A protein surface rich in arginine poses a mixed chemical problem: each side chain ends in a well-hydrated positive charge but is carried on a long, largely nonpolar stem. The site considered here, on a DUF2147 domain-containing protein from Bradyrhizobium, set several arginines among polar and hydrophobic residues on β-strands and an adjoining loop. The binder was an antibody Fv.

Target sequence: MKKLLTCVAAMGCLVALHSIAQARSAFDGSWDLVFVTQRGTCDPTYNFTVNITNGIVTHPNLIRFGGYVARSGAVRASVTVQDKFASGSGRLSSNSGRGRWSGHSGTARCSGYWTAQRN

Starting binder: VH: EVQLVESGGGLVQPGRSLRLSCTASGFTFSDYYMSWVRQAPGKGLEWVAEIGNDNVFLHTEYAESVKGRFTISRDDSKSIVYLQMNSLRTEDTALYYCTRERDLKRKRSGIFVYYMDVWGKGTTVTVSS VL: DIQMTQSPSSVSASVGDRVTITCRASQSISVKLNWYQQKPGKAPKLLIYAASSLQSGVPSRFSGSGSGTDFTLTISSLQPEDFASYFCQQSNGDTSTFGGGTKVEME

This is the structural model for those sequences.
Amino acid sequence: MKKLLTCVAAMGCLVALHSIAQARSAFDGSWDLVFVTQRGTCDPTYNFTVNITNGIVTHPNLIRFGGYVARSGAVRASVTVQDKFASGSGRLSSNSGRGRWSGHSGTARCSGYWTAQRN
Amino acid sequence: EVQLVESGGGLVQPGRSLRLSCTASGFTFSDYYMSWVRQAPGKGLEWVAEIGNDNVFLHTEYAESVKGRFTISRDDSKSIVYLQMNSLRTEDTALYYCTRERDLKRKRSGIFVYYMDVWGKGTTVTVSS
Amino acid sequence: DIQMTQSPSSVSASVGDRVTITCRASQSISVKLNWYQQKPGKAPKLLIYAASSLQSGVPSRFSGSGSGTDFTLTISSLQPEDFASYFCQQSNGDTSTFGGGTKVEME
């Protein structure tokens, strides 16, 4: 609310809002993610199916799974499940993506890569 | 024949900079992580830095003793890995090895293990007044 | 950082002896421990990766064992070419660390 109220240039705000919405919709849809542990004693792999809606990353059941995808395809996201946490960044293209992640499982610190495939 | 050849070592004063190069041959350079390991005279081995092989998302890691002063980089078109060493200290005096890291994903467990299967001969850096 | 405590720092042995070198990690590293041999004036050479896997070309008298925090390198019958320094290395963390080394020297 306050962000919109601080925008005194109505024409500029409307153009900016439309540009943001159009850019983020290019990656919208269902995506299968695979996180692979390269360092640390976490589980070897983690799998998630997420939705991207208007550039916002969500998971149907994990409420603490979220992130966003920029117009360029750059993505940042994080997830927390019980005592496990991961955050990551990377890039999506039209049907695939990859990047890196780091986090922990309990006290074990871990990192690796992730890949994504559009459904 | 797989080879790693380091160069760029020398004698420098504290506070100065030096860039090491490591030229790789005999393998597909872009498929491998690379790292630097150093050994002070009469001492053991110290891991210095690591660089990943993803050209879209760069991955680098540094030993705490060099973080902020050293920068690892790579040029896949030339098959060269670099170590830019700034603000050098006398405790940076060492023989610097370039290494190739190989990864193993164990079949049964899926556990990912990195190890340094190829080493260069090293290049000597001496930091003294 | 994960600390690696390697022992002994040196051992005097004769050809034919069984030599055992140990490394202890400050936290669990699963099987993510490697062993290297270094002869005077030479670069290190990989012997064992992933705790117990023998690198190609390394003689079968070398073996590795352990998981978690305690690891062992064994030379079952020492040969003249085995007088060297040996280092363990953990590759579990984002930053890697080596043990302090063990010098195996002639009695």

All structures and changes in binding were computed, not measured. Binder residues are marked HC (heavy chain) or LC (light chain), and numbering runs sequentially along each chain rather than following an antibody scheme.

## Design 1: HC 112

Think of HC phenylalanine 112 to glycine as a large downgrade to predicted binding. In the starting design, this CDR-H3 ring lay against target Val36, Gln38 and Tyr113. With glycine, the binder could not be placed reliably, probably because removing the side chain left that partly hydrophobic patch uncovered.

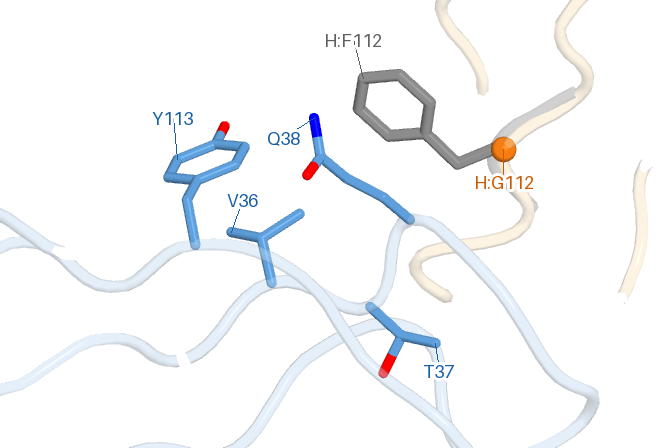
HC phenylalanine 112 (gray) to glycine (orange), overlaid on the earlier pose, with target Val36, Gln38 and Tyr113 in blue. In every panel, a dashed line is a polar contact in that particular model; the discussion ignores those that don't recur across predictions.

## Design 2: HC 33 and 57

Carrying HC tyrosine 33 to phenylalanine and HC phenylalanine 57 to arginine, the binder was predicted to bind far worse than the start. HC Tyr33 had hydrogen-bonded to target Gln38 and Arg100, while HC Phe57 rested on target Ser89 and Gly90. No dependable complex emerged. Either the lost hydroxyl or the added positive charge near target arginines could have been responsible.

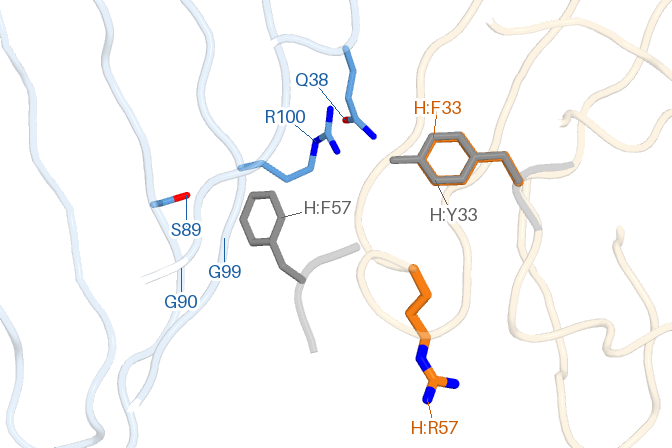
HC tyrosine 33 to phenylalanine and phenylalanine 57 to arginine on the earlier pose, with target Gln38, Ser89 and Arg100.

## Design 3: HC 111 and 114

Predicted binding with HC isoleucine 111 to leucine and HC tyrosine 114 to threonine worsened. HC Ile111 had only grazed target Pro44, whereas HC Tyr114 covered target Gln38 and Arg39 and hydrogen-bonded to the former. The new arrangement was uncertain. Losing the ring seemed the likelier cause, although the mutations were not separated.

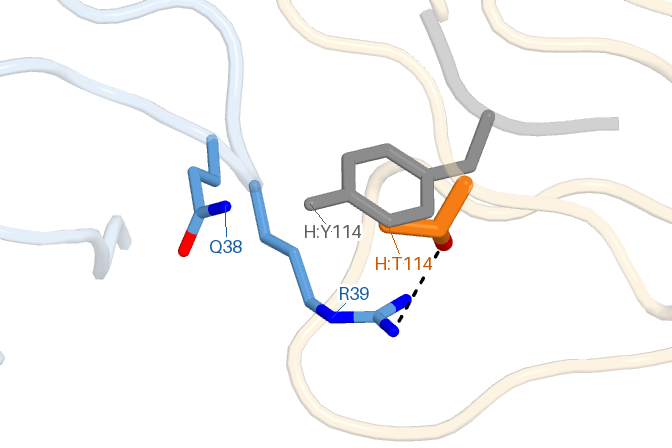
HC tyrosine 114 to threonine, with target Gln38 and Arg39.

## Design 4: HC 59 and LC 94

Together, HC histidine 59 to aspartate and LC aspartate 94 to tyrosine amounted to a severe downgrade in computed binding. HC His59 had both leaned on and hydrogen-bonded to target Arg100, and LC Asp94 had hydrogen-bonded to target Ser111. The variant's position was unresolved. An acid near arginine looks attractive, but any such benefit apparently failed to offset what the pair disturbed.

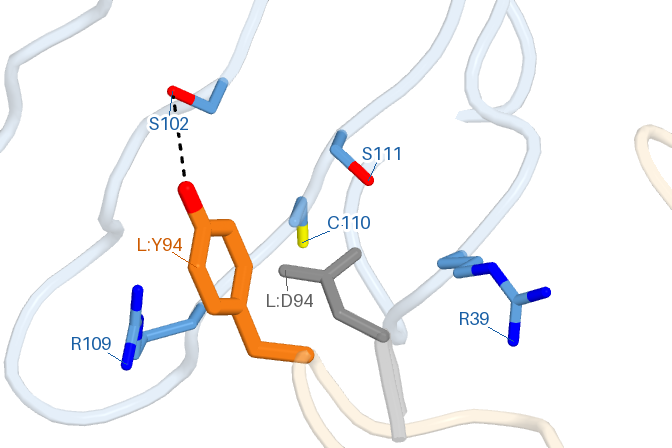
LC aspartate 94 to tyrosine, with target Arg39, Arg109 and Ser111.

## Design 5: HC 56

Carrying HC valine 56 to tryptophan, the binder was expected to bind worse than the start, still the best design so far. The valine had sat against target Arg98. The much larger indole may have crowded this part of CDR-H2, though the modelled complex was too uncertain to show it.

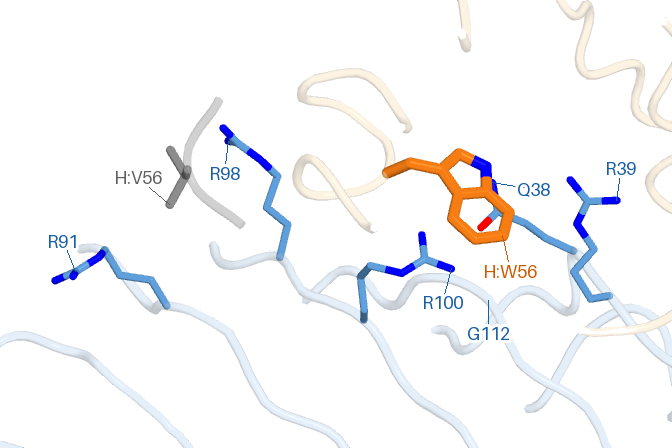
HC valine 56 to tryptophan on the earlier pose, with target Arg91, Arg98 and Arg100.

## Design 6: LC 93

Modelled binding with LC glycine 93 to proline worsened sharply. The glycine had merely brushed target Arg39, but its neighbours LC Ser91 and Asn92 made backbone hydrogen bonds to target Arg39 and Gly40, respectively. No trustworthy geometry remained. Proline restricts the backbone and lacks an amide hydrogen, so it plausibly distorted this stretch of CDR-L3.

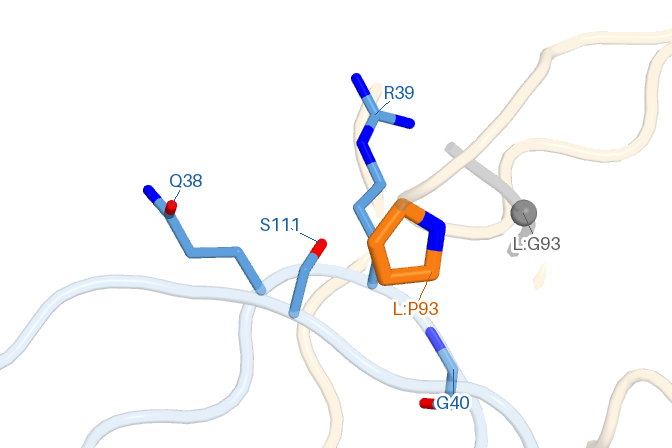
LC glycine 93 to proline on the earlier pose, with target Arg39 and Gly40.

## Design 7: HC 114

Think of HC tyrosine 114 to phenylalanine as an upgrade to predicted binding. The ring stayed against target Gln38 and Arg39, while the hydrogen bond to Gln38 disappeared. A hydroxyl entering an interface must give up bonds to water, and this one perhaps never repaid that cost. The mutation was carried forward.

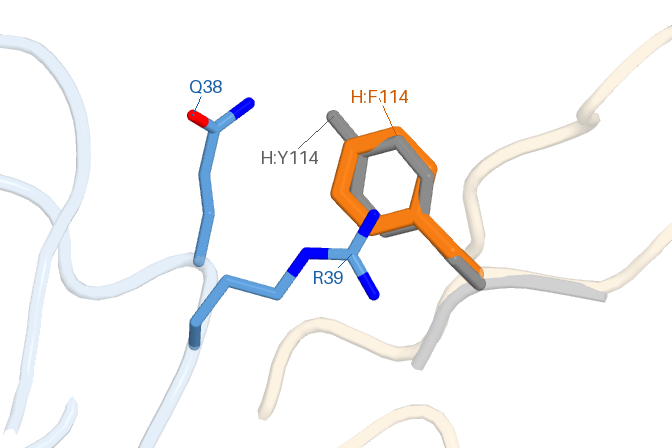
HC tyrosine 114 to phenylalanine, with target Gln38 and Arg39.

## Design 8: LC 29

Carrying LC isoleucine 29 to histidine, the binder was predicted to bind far worse than design 7. The isoleucine had scarcely reached target Thr41, and the variant could not be positioned with confidence, so the contacts did not explain the loss. A hydrophobic residue here may have supported the shape of CDR-L1.

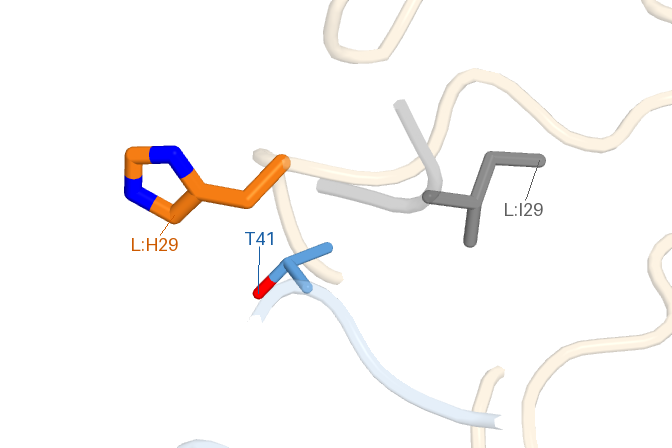
LC isoleucine 29 to histidine on the earlier pose, with target Thr41.

## Design 9: HC 59 and LC 32

Computed binding with HC histidine 59 to tyrosine and LC lysine 32 to leucine worsened greatly. HC His59 had rested on target Arg100, and LC Lys32 had donated a hydrogen bond to the backbone of target Gly40. Leucine's side chain cannot make that bond, and tyrosine needs more room than histidine. Without a reliable structure, both explanations remained open.

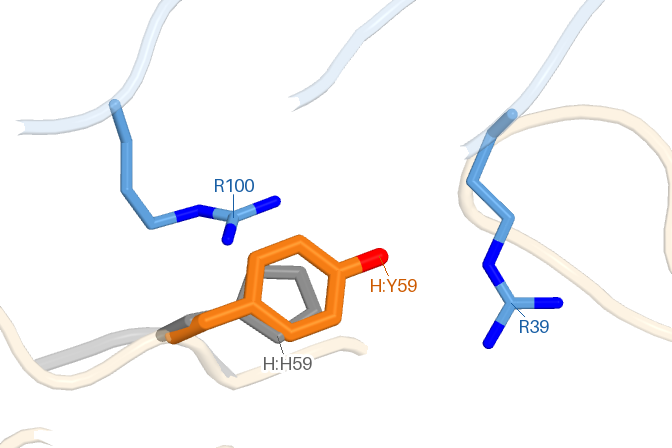
HC histidine 59 to tyrosine on the earlier pose, with target Arg39 and Arg100.

## Design 10: HC 57

HC phenylalanine 57 to valine counted as an upgrade to modelled binding. The ring had lain on target Ser89, whereas valine settled against target Arg98, Gly99 and Arg100. A compact, branched side chain probably fitted better over the glycine between the two arginines. Holding both HC Val57 and Phe114, this became the best design so far.

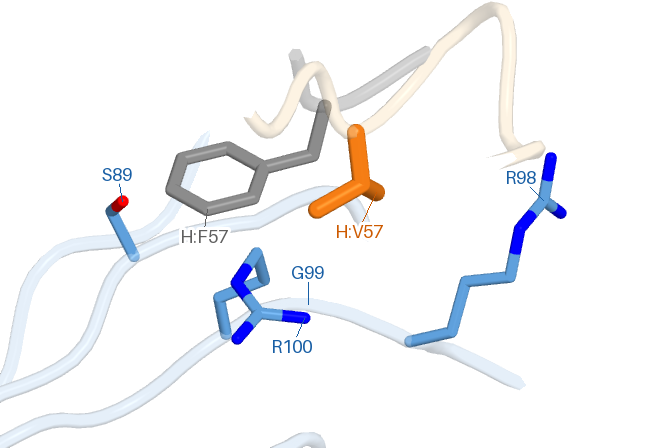
HC phenylalanine 57 to valine, with target Ser89, Arg98, Gly99 and Arg100.

## Design 11: HC 33 and 112

Carrying HC tyrosine 33 to asparagine and HC phenylalanine 112 to lysine, the binder was expected to bind far worse than design 10. The tyrosine had hydrogen-bonded to target Gln38 and Arg100, and the phenylalanine had covered target Val36 and Gln38. Their replacements' contacts could not be established. Asparagine may have been too short, or lysine too polar for that patch.

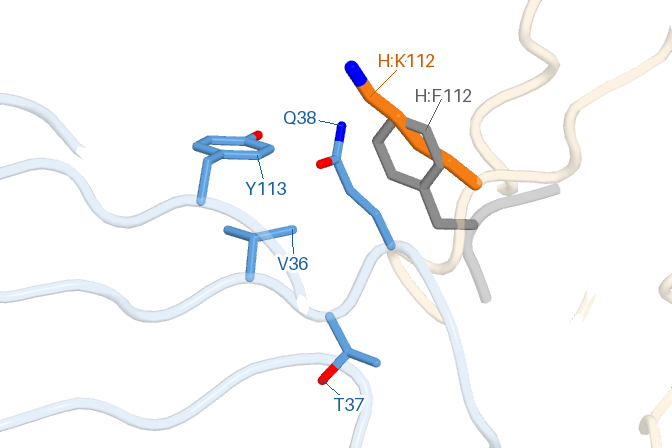
HC phenylalanine 112 to lysine, with target Val36, Gln38 and Tyr113.

## Design 12: HC 56 and 114

Predicted binding with HC valine 56 to glutamine and HC phenylalanine 114 to serine fell steeply. HC Val56 had by now only skimmed target Arg91 and Arg98, while HC Phe114 pressed on target Gln38 and Arg39. No clear binding mode survived. As in design 3, suspicion fell on the missing ring, but the second mutation prevented a firm assignment.

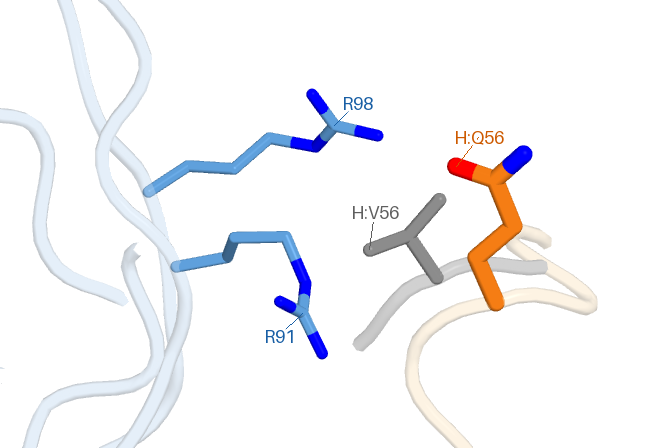
HC valine 56 to glutamine on the earlier pose, with target Arg91 and Arg98.

## Design 13: LC 93

Think of LC glycine 93 to aspartate as roughly neutral for predicted binding. A glancing contact with target Arg39 became a backbone hydrogen bond, with no evident net benefit, and the mutation was not kept. The position could therefore accept a side chain, suggesting that proline's difficulty had lain in its backbone.

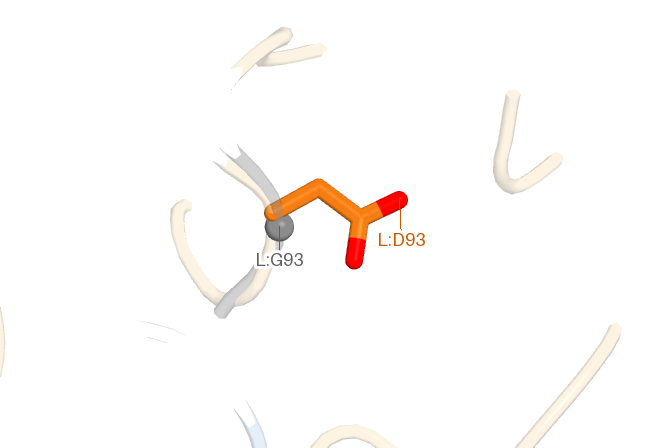
LC glycine 93 to aspartate, with no target residue near enough to draw.

## Design 14: HC 58 and 101

Carrying HC leucine 58 to glutamate and HC glutamate 101 to aspartate, the binder was predicted to bind much like the best design so far. HC position 58 stayed at the fringe of target Arg100. The shorter HC Asp101 lost the salt bridge to target Arg39, while LC Lys32 gained a hydrogen bond to the backbone of target Gln38. These changes may have offset each other, and neither mutation was retained.

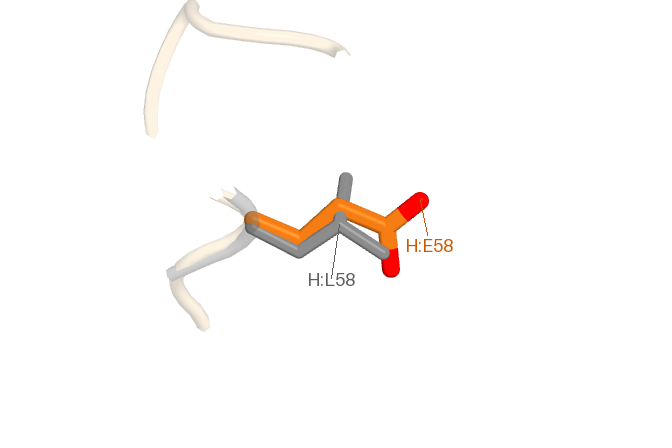
HC leucine 58 to glutamate, with no target residue close enough to show.

## Design 15: LC 29 and 32

Modelled binding with LC isoleucine 29 to asparagine and LC lysine 32 to glutamine worsened severely. The isoleucine had lightly touched target Thr41, and the lysine had hydrogen-bonded to the backbone of target Gly40. The new complex was poorly defined. Weakened hydrophobic support for the loop, or loss of lysine's reach and charge, could have accounted for the result.

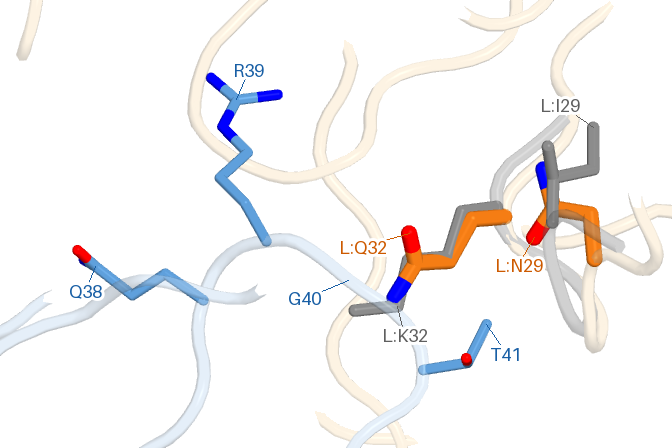
LC isoleucine 29 to asparagine and lysine 32 to glutamine on the earlier pose, with target Gly40 and Thr41.

## Design 16: HC 33 and LC 92

HC tyrosine 33 to tryptophan with LC asparagine 92 to tyrosine was a large downgrade to computed binding. HC Tyr33 had hydrogen-bonded to target Gln38 and Arg100, and LC Asn92 had nestled against target Gly40, bonded backbone to backbone. No convincing placement was found. Either larger side chain might have obstructed these close approaches.

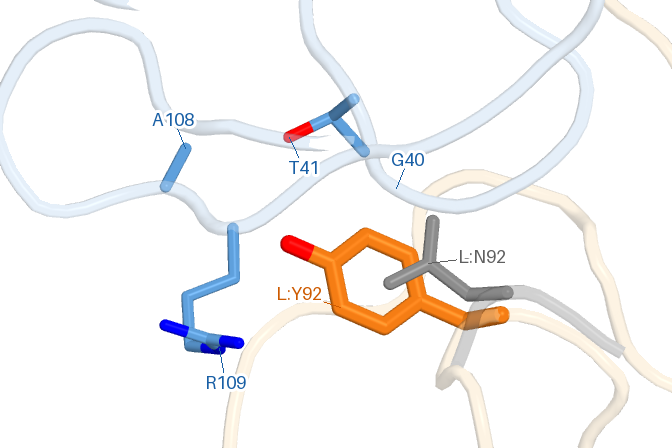
LC asparagine 92 to tyrosine, with target Gly40, Thr41 and Arg109.

## Design 17: LC 91 and 93

Carrying LC serine 91 to aspartate and LC glycine 93 to serine, the binder was predicted to bind better than design 10. LC position 91 kept its backbone hydrogen bond to target Arg39, which LC position 93 still only brushed. The gains appeared elsewhere: LC Asp94 formed a salt bridge with target Arg39, and HC Phe112 regained contact with target Tyr113. Added negative charge or a subtle loop adjustment may have helped, but neither mutation could be credited alone. Both were kept.

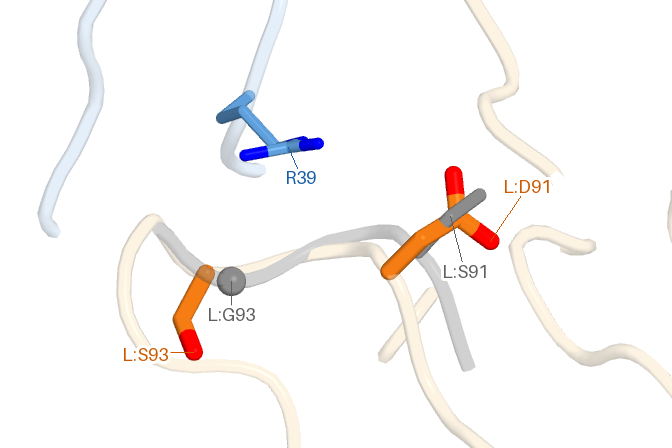
LC serine 91 to aspartate and glycine 93 to serine, with target Arg39.

## The resulting interface

Design 17 was the best overall, combining HC Val57 and Phe114 with LC Asp91 and Ser93. Its predicted binding was far better than that of the start, and its interface was modelled with moderate confidence.

Final binder: VH: EVQLVESGGGLVQPGRSLRLSCTASGFTFSDYYMSWVRQAPGKGLEWVAEIGNDNVVLHTEYAESVKGRFTISRDDSKSIVYLQMNSLRTEDTALYYCTRERDLKRKRSGIFVFYMDVWGKGTTVTVSS VL: DIQMTQSPSSVSASVGDRVTITCRASQSISVKLNWYQQKPGKAPKLLIYAASSLQSGVPSRFSGSGSGTDFTLTISSLQPEDFASYFCQQDNSDTSTFGGGTKVEME

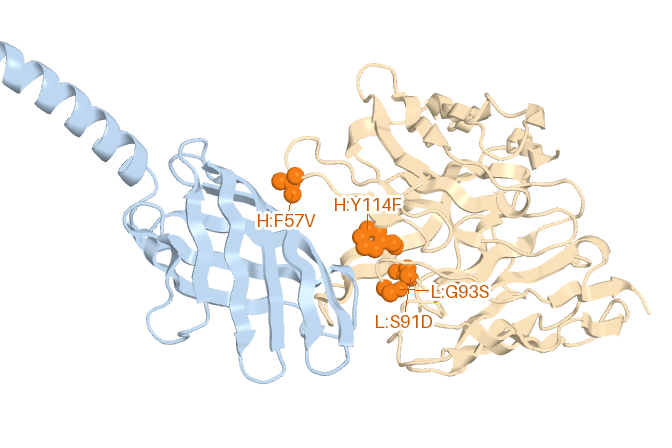
The final complex, with the target pale blue, the binder pale orange and side chains differing from the start as orange spheres.

The predictions favored a binder that met the target's arginines with both acidic partners and nonpolar packing. HC Glu50, HC Glu101 and LC Asp94 formed salt bridges with target Arg39, and HC Asp54 with target Arg98, although one design lost the HC Glu101 bridge at no net cost. Phenylalanine was favored at HC 112, over target Val36, Gln38 and Tyr113, and at HC 114, over target Gln38 and Arg39. A compact valine suited HC 57, against target Arg98 through Arg100.

Polar contacts completed the interface. HC Tyr33 and His59 hydrogen-bonded to target Arg100, LC Lys32 and Asn92 to the backbone of target Gly40, and the backbone of LC Asp91 to target Arg39. These positions were changed only in pairs, so their individual requirements remained less certain.

The predictions argued against stripping the rings from HC 112 or 114, placing a bulky residue at HC 56, making LC Ile29 polar, or putting proline at LC 93. Simply adding acids or hydrogen bonds was not enough: the favored designs combined complementary charge with side chains sized to the surface beneath them.